# Side-chain replacements in a nanobody against a chorismate mutase domain protein

A lysine on one of the target's helices lay amid hydrophobic side chains, and in the starting model it met both an aspartate and a tryptophan of the binder. The target was a chorismate mutase domain-containing protein from Bacilli, and the binder was a 121-residue nanobody (VHH). All structures and effects on binding were computed, not measured.

Target sequence: MLEEQYQKIDGIDQQLAALFEQRMAVVDEIAQIKFDNQIGLTNIQREKAVMDQRLAAVEEPKFEPYIVDLYQTMILIAKQYQVKKMKALKEQAEA

Starting nanobody: QVQLQESGGGLVQPGGSLRLSCAASGFTFSDNDMYWVRQAPEKGLEWVSVIWYIGGHKYYADSVKGRFTVSRDNAKNTLYLQMNSLKPEDAAQYYCAKDFVFDADDLFGVRGQGTQVTVSS

Numbering ran sequentially along each chain and followed no antibody scheme. Each variant was made from, and compared with, the working design, meaning the best design up to that point. All replacements were in the nanobody.

## 1. Lys58→Tyr

Lys58→Tyr in CDR2 left predicted binding about the same and was not kept. Both side chains only grazed target Gln80, suggesting that this position contributed little to the interface.

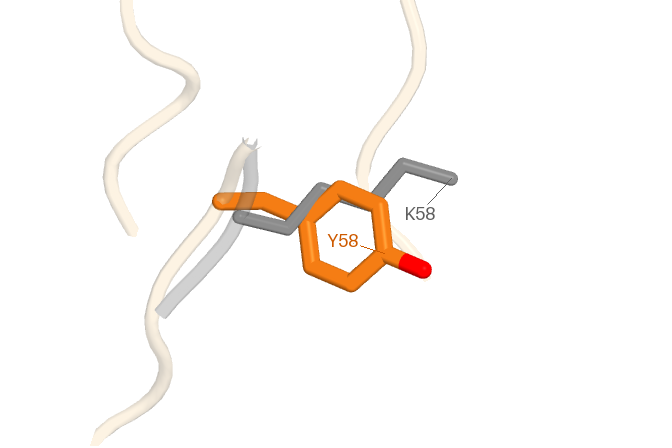
Lys58→Tyr, with the old side chain gray and the new one orange; target residues, blue in close-ups, were too distant to be drawn here. Dashes in these pictures mark polar contacts in a single prediction; the description keeps to bonds found in a majority of the models.

## 2. Ile54→Asn

Ile54→Asn in CDR2 was disfavored by the calculation and set aside. Isoleucine had rested against target Gln72 and Leu76, whereas the variant could not be placed reliably on the target. A polar amide was probably a poor substitute for hydrocarbon beside the leucine.

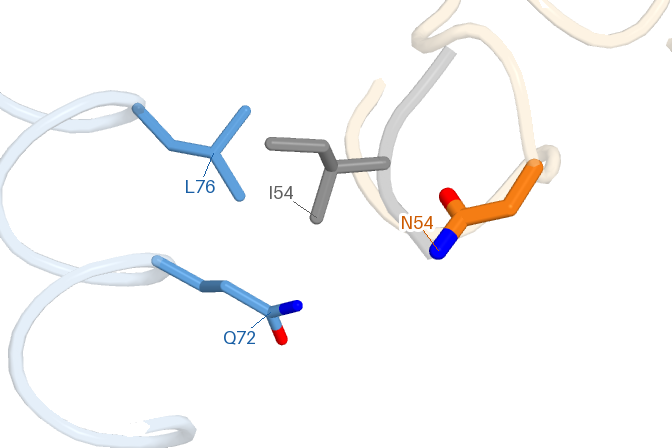
Ile54→Asn laid onto the earlier pose, with target Gln72 and Leu76.

## 3. Tyr59→His

Tyr59→His in CDR2 was predicted to weaken binding, so tyrosine stayed. Its ring had lain against target Gln80 and Val83, and the variant had no dependable binding geometry. The polar imidazole may have suited the valine's surroundings poorly.

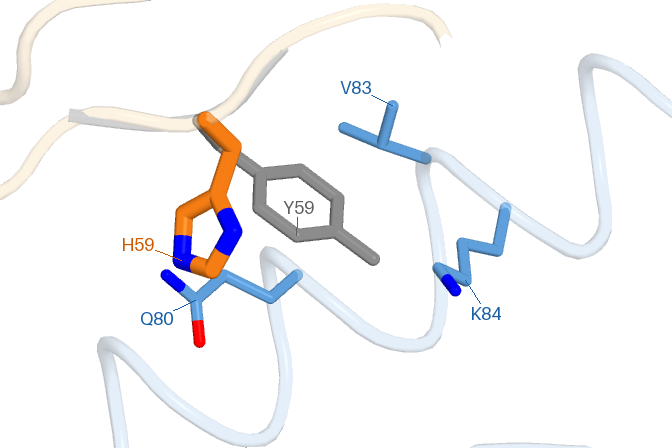
Tyr59→His laid onto the earlier pose, with target Gln80, Val83 and Lys84.

## 4. Tyr59→Thr

Tyr59→Thr was predicted to strengthen binding and entered the working design. Threonine only brushed target Gln80, Val83 and Lys84, but contacts appeared elsewhere. Binder Tyr35 met target Leu41, binder Ile54 reached target Ile75, and binder Tyr60 formed a backbone hydrogen bond to target Lys84. Binder Asp103 lost its packing against target Gln38.

A small side chain may have let the surrounding surfaces settle together in a way that neither the tyrosine nor the histidine ring allowed.

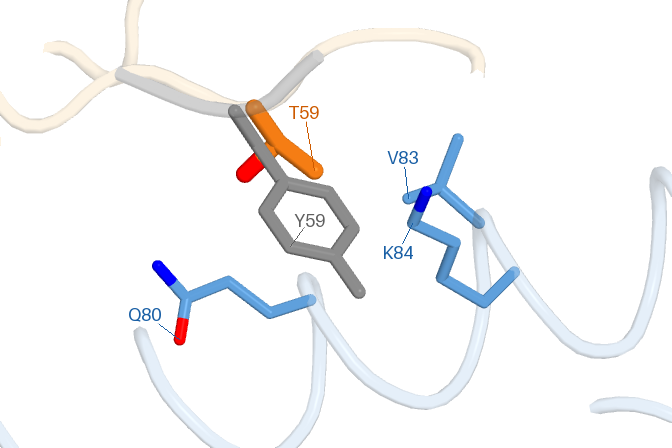
Tyr59→Thr beside target Gln80, Val83 and Lys84.

## 5. Asp106→Gly

The calculation was indifferent to Asp106→Gly in CDR3, and the working design stood. Aspartate had no persistent target contact, and glycine only skimmed target Lys90. Binder Asp33 was no longer close to the like charge of target Glu47, but binder Tyr35 lost a hydrogen bond to target Thr42, and binder Ile54 lost its packing against target Gln72. These shifts may have offset one another.

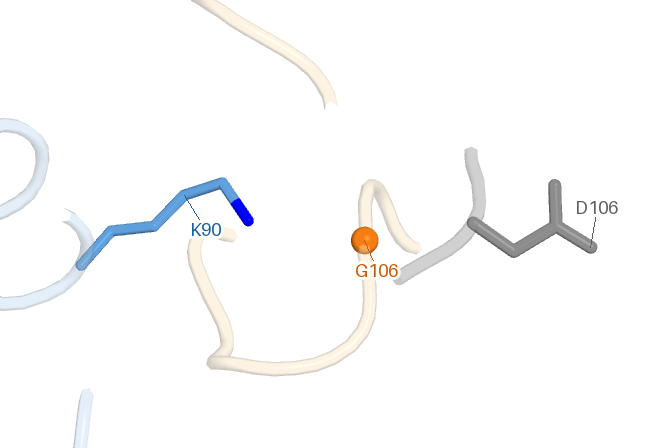
Asp106→Gly near target Lys90, with the old binder laid onto the new pose.

## 6. Asn32→Ile and Tyr53→Glu

Together, Asn32→Ile in CDR1 and Tyr53→Glu in CDR2 were strongly disfavored by the calculation, and neither was retained. Tyr53 had leaned on target Ile44, which Asn32 scarcely reached, and the variant yielded no trustworthy complex. Glutamate removed an aromatic surface and may have been repelled by nearby target Glu47, but the effects of the two replacements could not be separated.

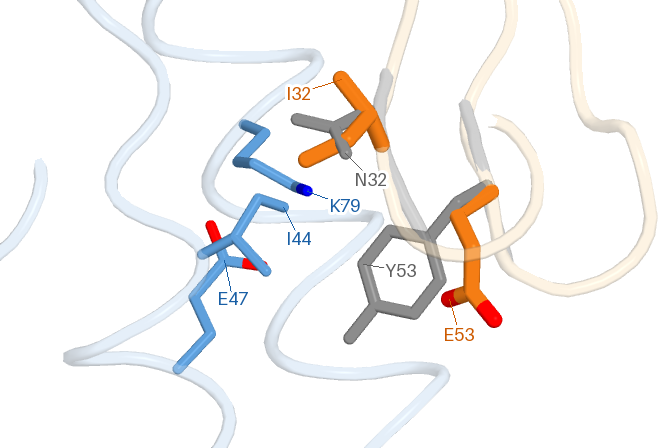
Asn32→Ile and Tyr53→Glu laid onto the earlier pose, with target Ile44, Glu47 and Lys79.

## 7. Val101→Ile

Val101→Ile in CDR3 made no appreciable difference to the prediction, so valine remained. Either residue sat against target Gln38, and the extra carbon apparently found nothing useful to cover.

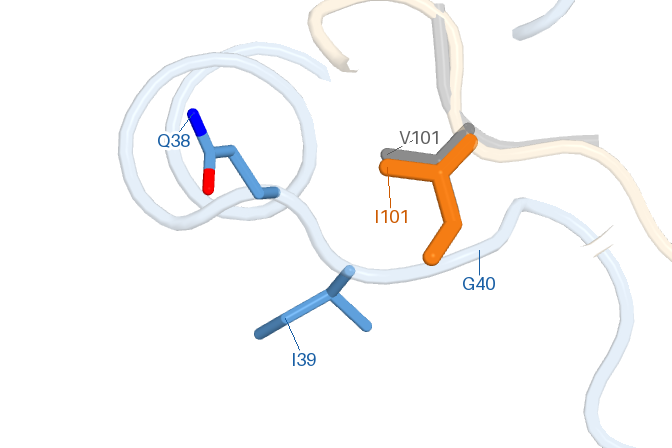
Val101→Ile beside target Gln38, Ile39 and Gly40.

## 8. Trp52→Val

Predicted binding fell sharply with Trp52→Val in CDR2, which was discarded. The indole had spanned target Leu41, Leu76, Lys79, Gln80 and Val83, bridging a loop and a helix. With valine, the nanobody's placement became uncertain, probably because so short a side chain could not cover this broad, largely nonpolar patch.

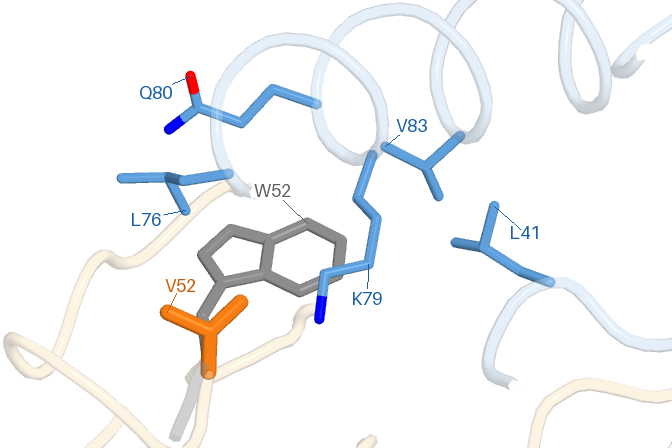
Trp52→Val laid onto the earlier pose, with target Leu41, Leu76, Lys79, Gln80 and Val83.

## 9. Phe100→Ile

The calculation favored Phe100→Ile in CDR3, and it was carried forward. Phenylalanine had made only glancing contact with target Gly40 and Leu41, whereas Ile100 formed a hydrogen bond with Leu41, backbone to backbone. The side chain's role was therefore probably indirect: β-branched residues prefer extended conformations, which may have aligned CDR3 with the target loop.

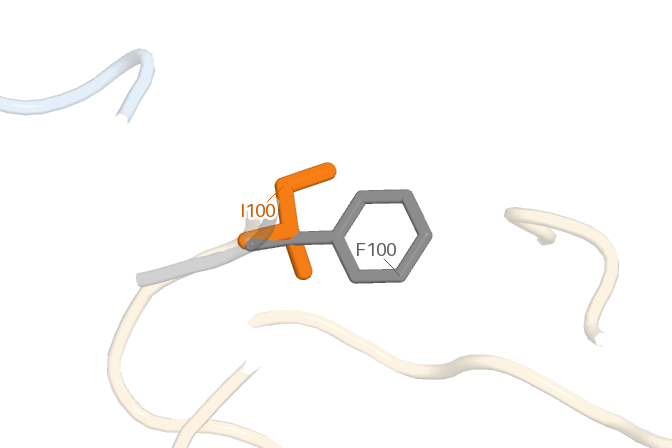
Phe100→Ile, with no target residue near enough to be drawn.

## 10. Asp33→Tyr

Asp33→Tyr in CDR1 was predicted to weaken binding greatly and was dropped. Aspartate had formed a salt bridge with target Lys79 and had both touched and hydrogen-bonded to target Thr42, despite lying near the like charge of target Glu47. No reliable arrangement emerged for the variant. Losing the salt bridge and adding a bulky ring probably cost far more than any relief from repulsion.

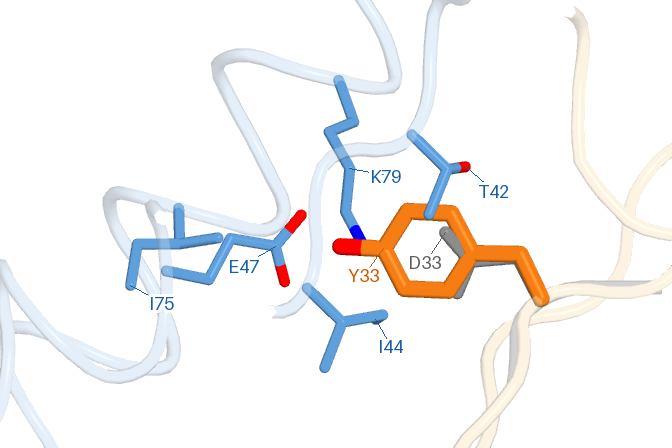
Asp33→Tyr laid onto the earlier pose, with target Thr42, Ile44, Glu47, Ile75 and Lys79.

## 11. Gly55→Arg

Gly55→Arg in CDR2 was favored by the calculation and joined the working design. Glycine had no lasting target contact. Arginine formed a salt bridge with target Asp69 and hydrogen bonds to that residue's backbone and to target Thr73. Its length and positive charge apparently extended the interface to an unused acidic site.

Elsewhere, binder Asp103 and Asp106 gained backbone hydrogen bonds to target Lys90, and the close approach of binder Asp33 to target Glu47 disappeared.

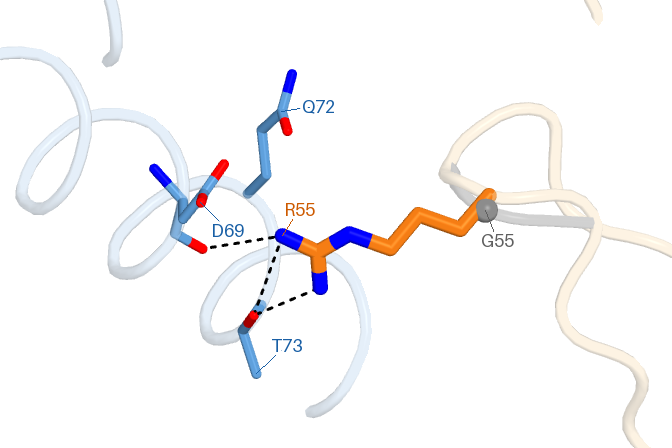
Gly55→Arg beside target Asp69, Gln72 and Thr73.

## 12. Ala104→Lys

With Ala104→Lys in CDR3, predicted binding was essentially unchanged, and alanine was kept. Both residues made only marginal contact with target Phe35, Lys90, Ala93 and Glu94, and the lysine formed no salt bridge with that glutamate. Binder Phe102 gained packing against target Lys90, without evident benefit.

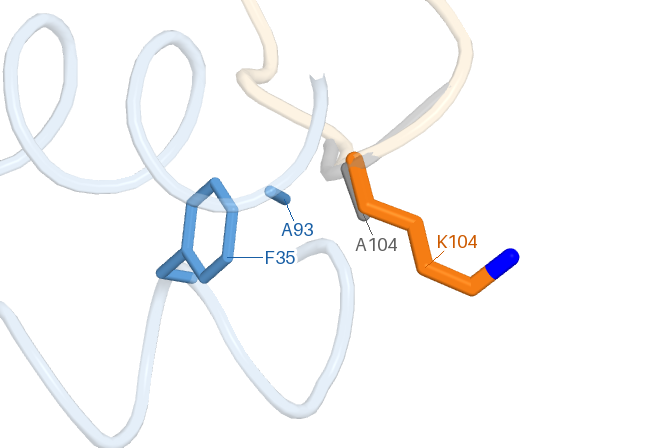
Ala104→Lys beside target Phe35 and Ala93.

## 13. Asp103→Ser and Asp106→Gly

The CDR3 pair Asp103→Ser and Asp106→Gly was predicted to strengthen binding, and both were adopted. Serine stayed against target Gln38 but lacked the aspartate's hydrogen bond to it, and both positions lost their backbone hydrogen bonds to target Lys90. That lysine, which Gly106 only grazed, now lay against binder Phe102 and bonded to the backbone of binder Leu45. Binder Glu46 lost a salt bridge with target Lys87, and binder Asp33 again approached target Glu47.

These mixed changes did not clearly explain the gain. Asp106→Gly alone had been neutral in an earlier background, hinting at a role for serine or for the combination, but Asp103→Ser was never tested alone.

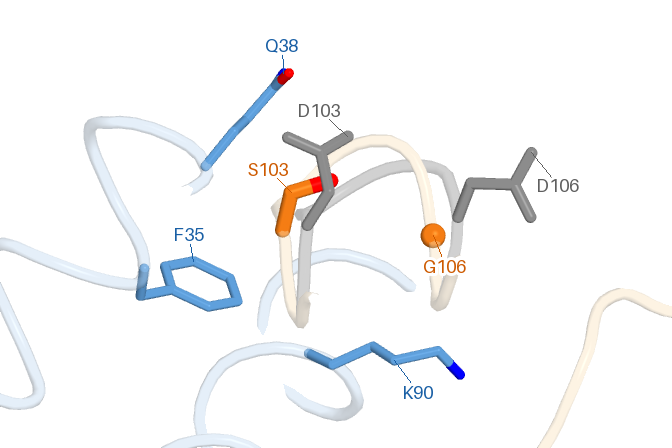
Asp103→Ser and Asp106→Gly beside target Phe35, Gln38 and Lys90.

## 14. Gly106→Leu

The calculation disfavored Gly106→Leu, leaving glycine in place. Glycine's faint contact with target Lys90 disappeared, leucine found no consistent partner, and binder Ala104 lost its packing against target Phe35. Since aspartate had earlier been tolerated here, the likelier problem was a hydrophobic side chain disturbing the loop, rather than a strict need for glycine.

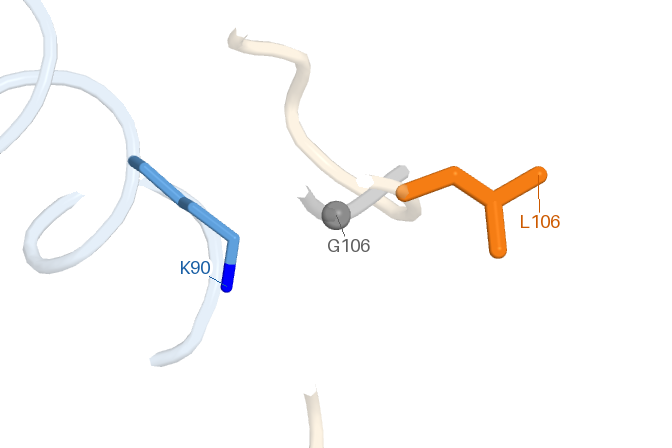
Gly106→Leu near target Lys90.

## 15. Phe102→Lys

Phe102→Lys in CDR3 caused a large drop in predicted binding and was rejected. The ring had nestled among target Phe35, Val83, Met86, Lys87 and Lys90, and the variant could not be positioned with confidence. Lysine presumably sacrificed that nonpolar packing while bringing a positive charge close to the target's own lysines.

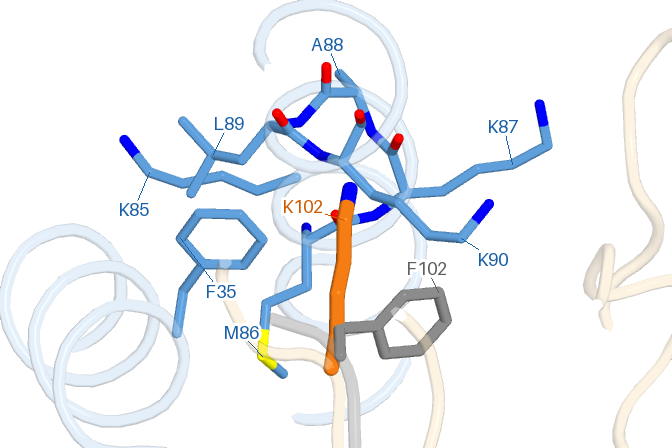
Phe102→Lys laid onto the earlier pose, with target residues including Phe35, Met86, Lys87 and Lys90.

## 16. Trp52→Leu

Trp52→Leu was predicted to weaken binding, and tryptophan was retained. Leucine still met target Leu76 and Lys79 but gave up Leu41, Gln80 and Val83. Binder Tyr35 also lost its contacts with target Leu41 and Thr42. New packing of binder Asp33 against target Thr42 and binder Thr59 against target Val83 did not compensate, nor did the separation of Asp33 from target Glu47. Leucine's penalty was milder than valine's in an earlier background, consistent with a need for broad hydrophobic coverage.

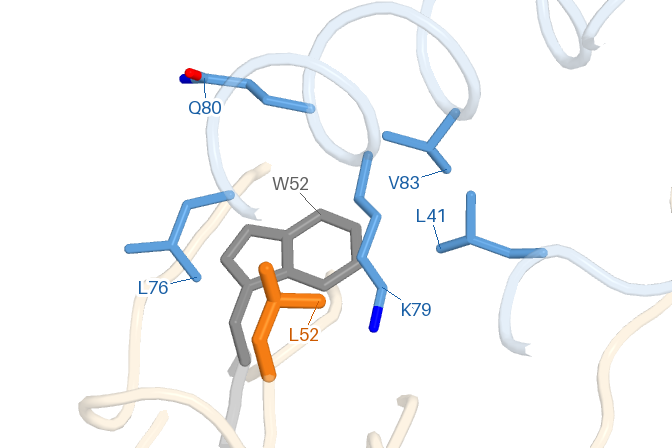
Trp52→Leu beside target Leu41, Leu76, Lys79, Gln80 and Val83.

## The resulting design

The best design overall was variant 13, which carried Gly55→Arg, Tyr59→Thr, Phe100→Ile, Asp103→Ser and Asp106→Gly. The calculation favored it over the start by a wide margin, although confidence in its predicted interface was moderate.

Its sequence: QVQLQESGGGLVQPGGSLRLSCAASGFTFSDNDMYWVRQAPEKGLEWVSVIWYIRGHKTYADSVKGRFTVSRDNAKNTLYLQMNSLKPEDAAQYYCAKDIVFSADGLFGVRGQGTQVTVSS

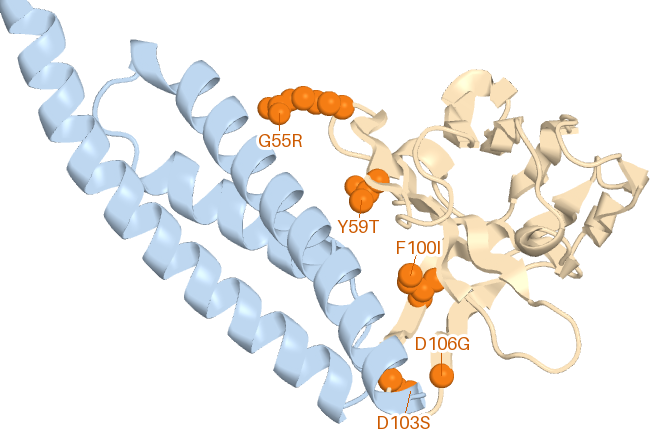
The whole final complex, with the target pale blue, the binder pale orange and the side chains that differed from the start as orange spheres.

## What the predictions favored against this target

The predictions favored an interface carried by aromatic anchors and a well-placed acid. Binder Trp52 covered the patch around target Leu41 and Leu76, binder Phe102 lay between target Phe35 and Met86, and binder Asp33 paired with target Lys79 and Thr42. A hydrophobic Ile54 against target Leu76 supported this core, and a long, positive Arg55 extended it to target Asp69.

Around these residues, the calculation preferred a small threonine at binder position 59, isoleucine at 100, and Ser103 together with Gly106. The replacements tried at 58, 101 and 104 made little difference. The changes to avoid, on these predictions, were a smaller side chain at 52, a positive charge at 102, a bulky neutral ring at 33, a polar amide at 54, histidine at 59, leucine at 106, and Ile32 combined with Glu53.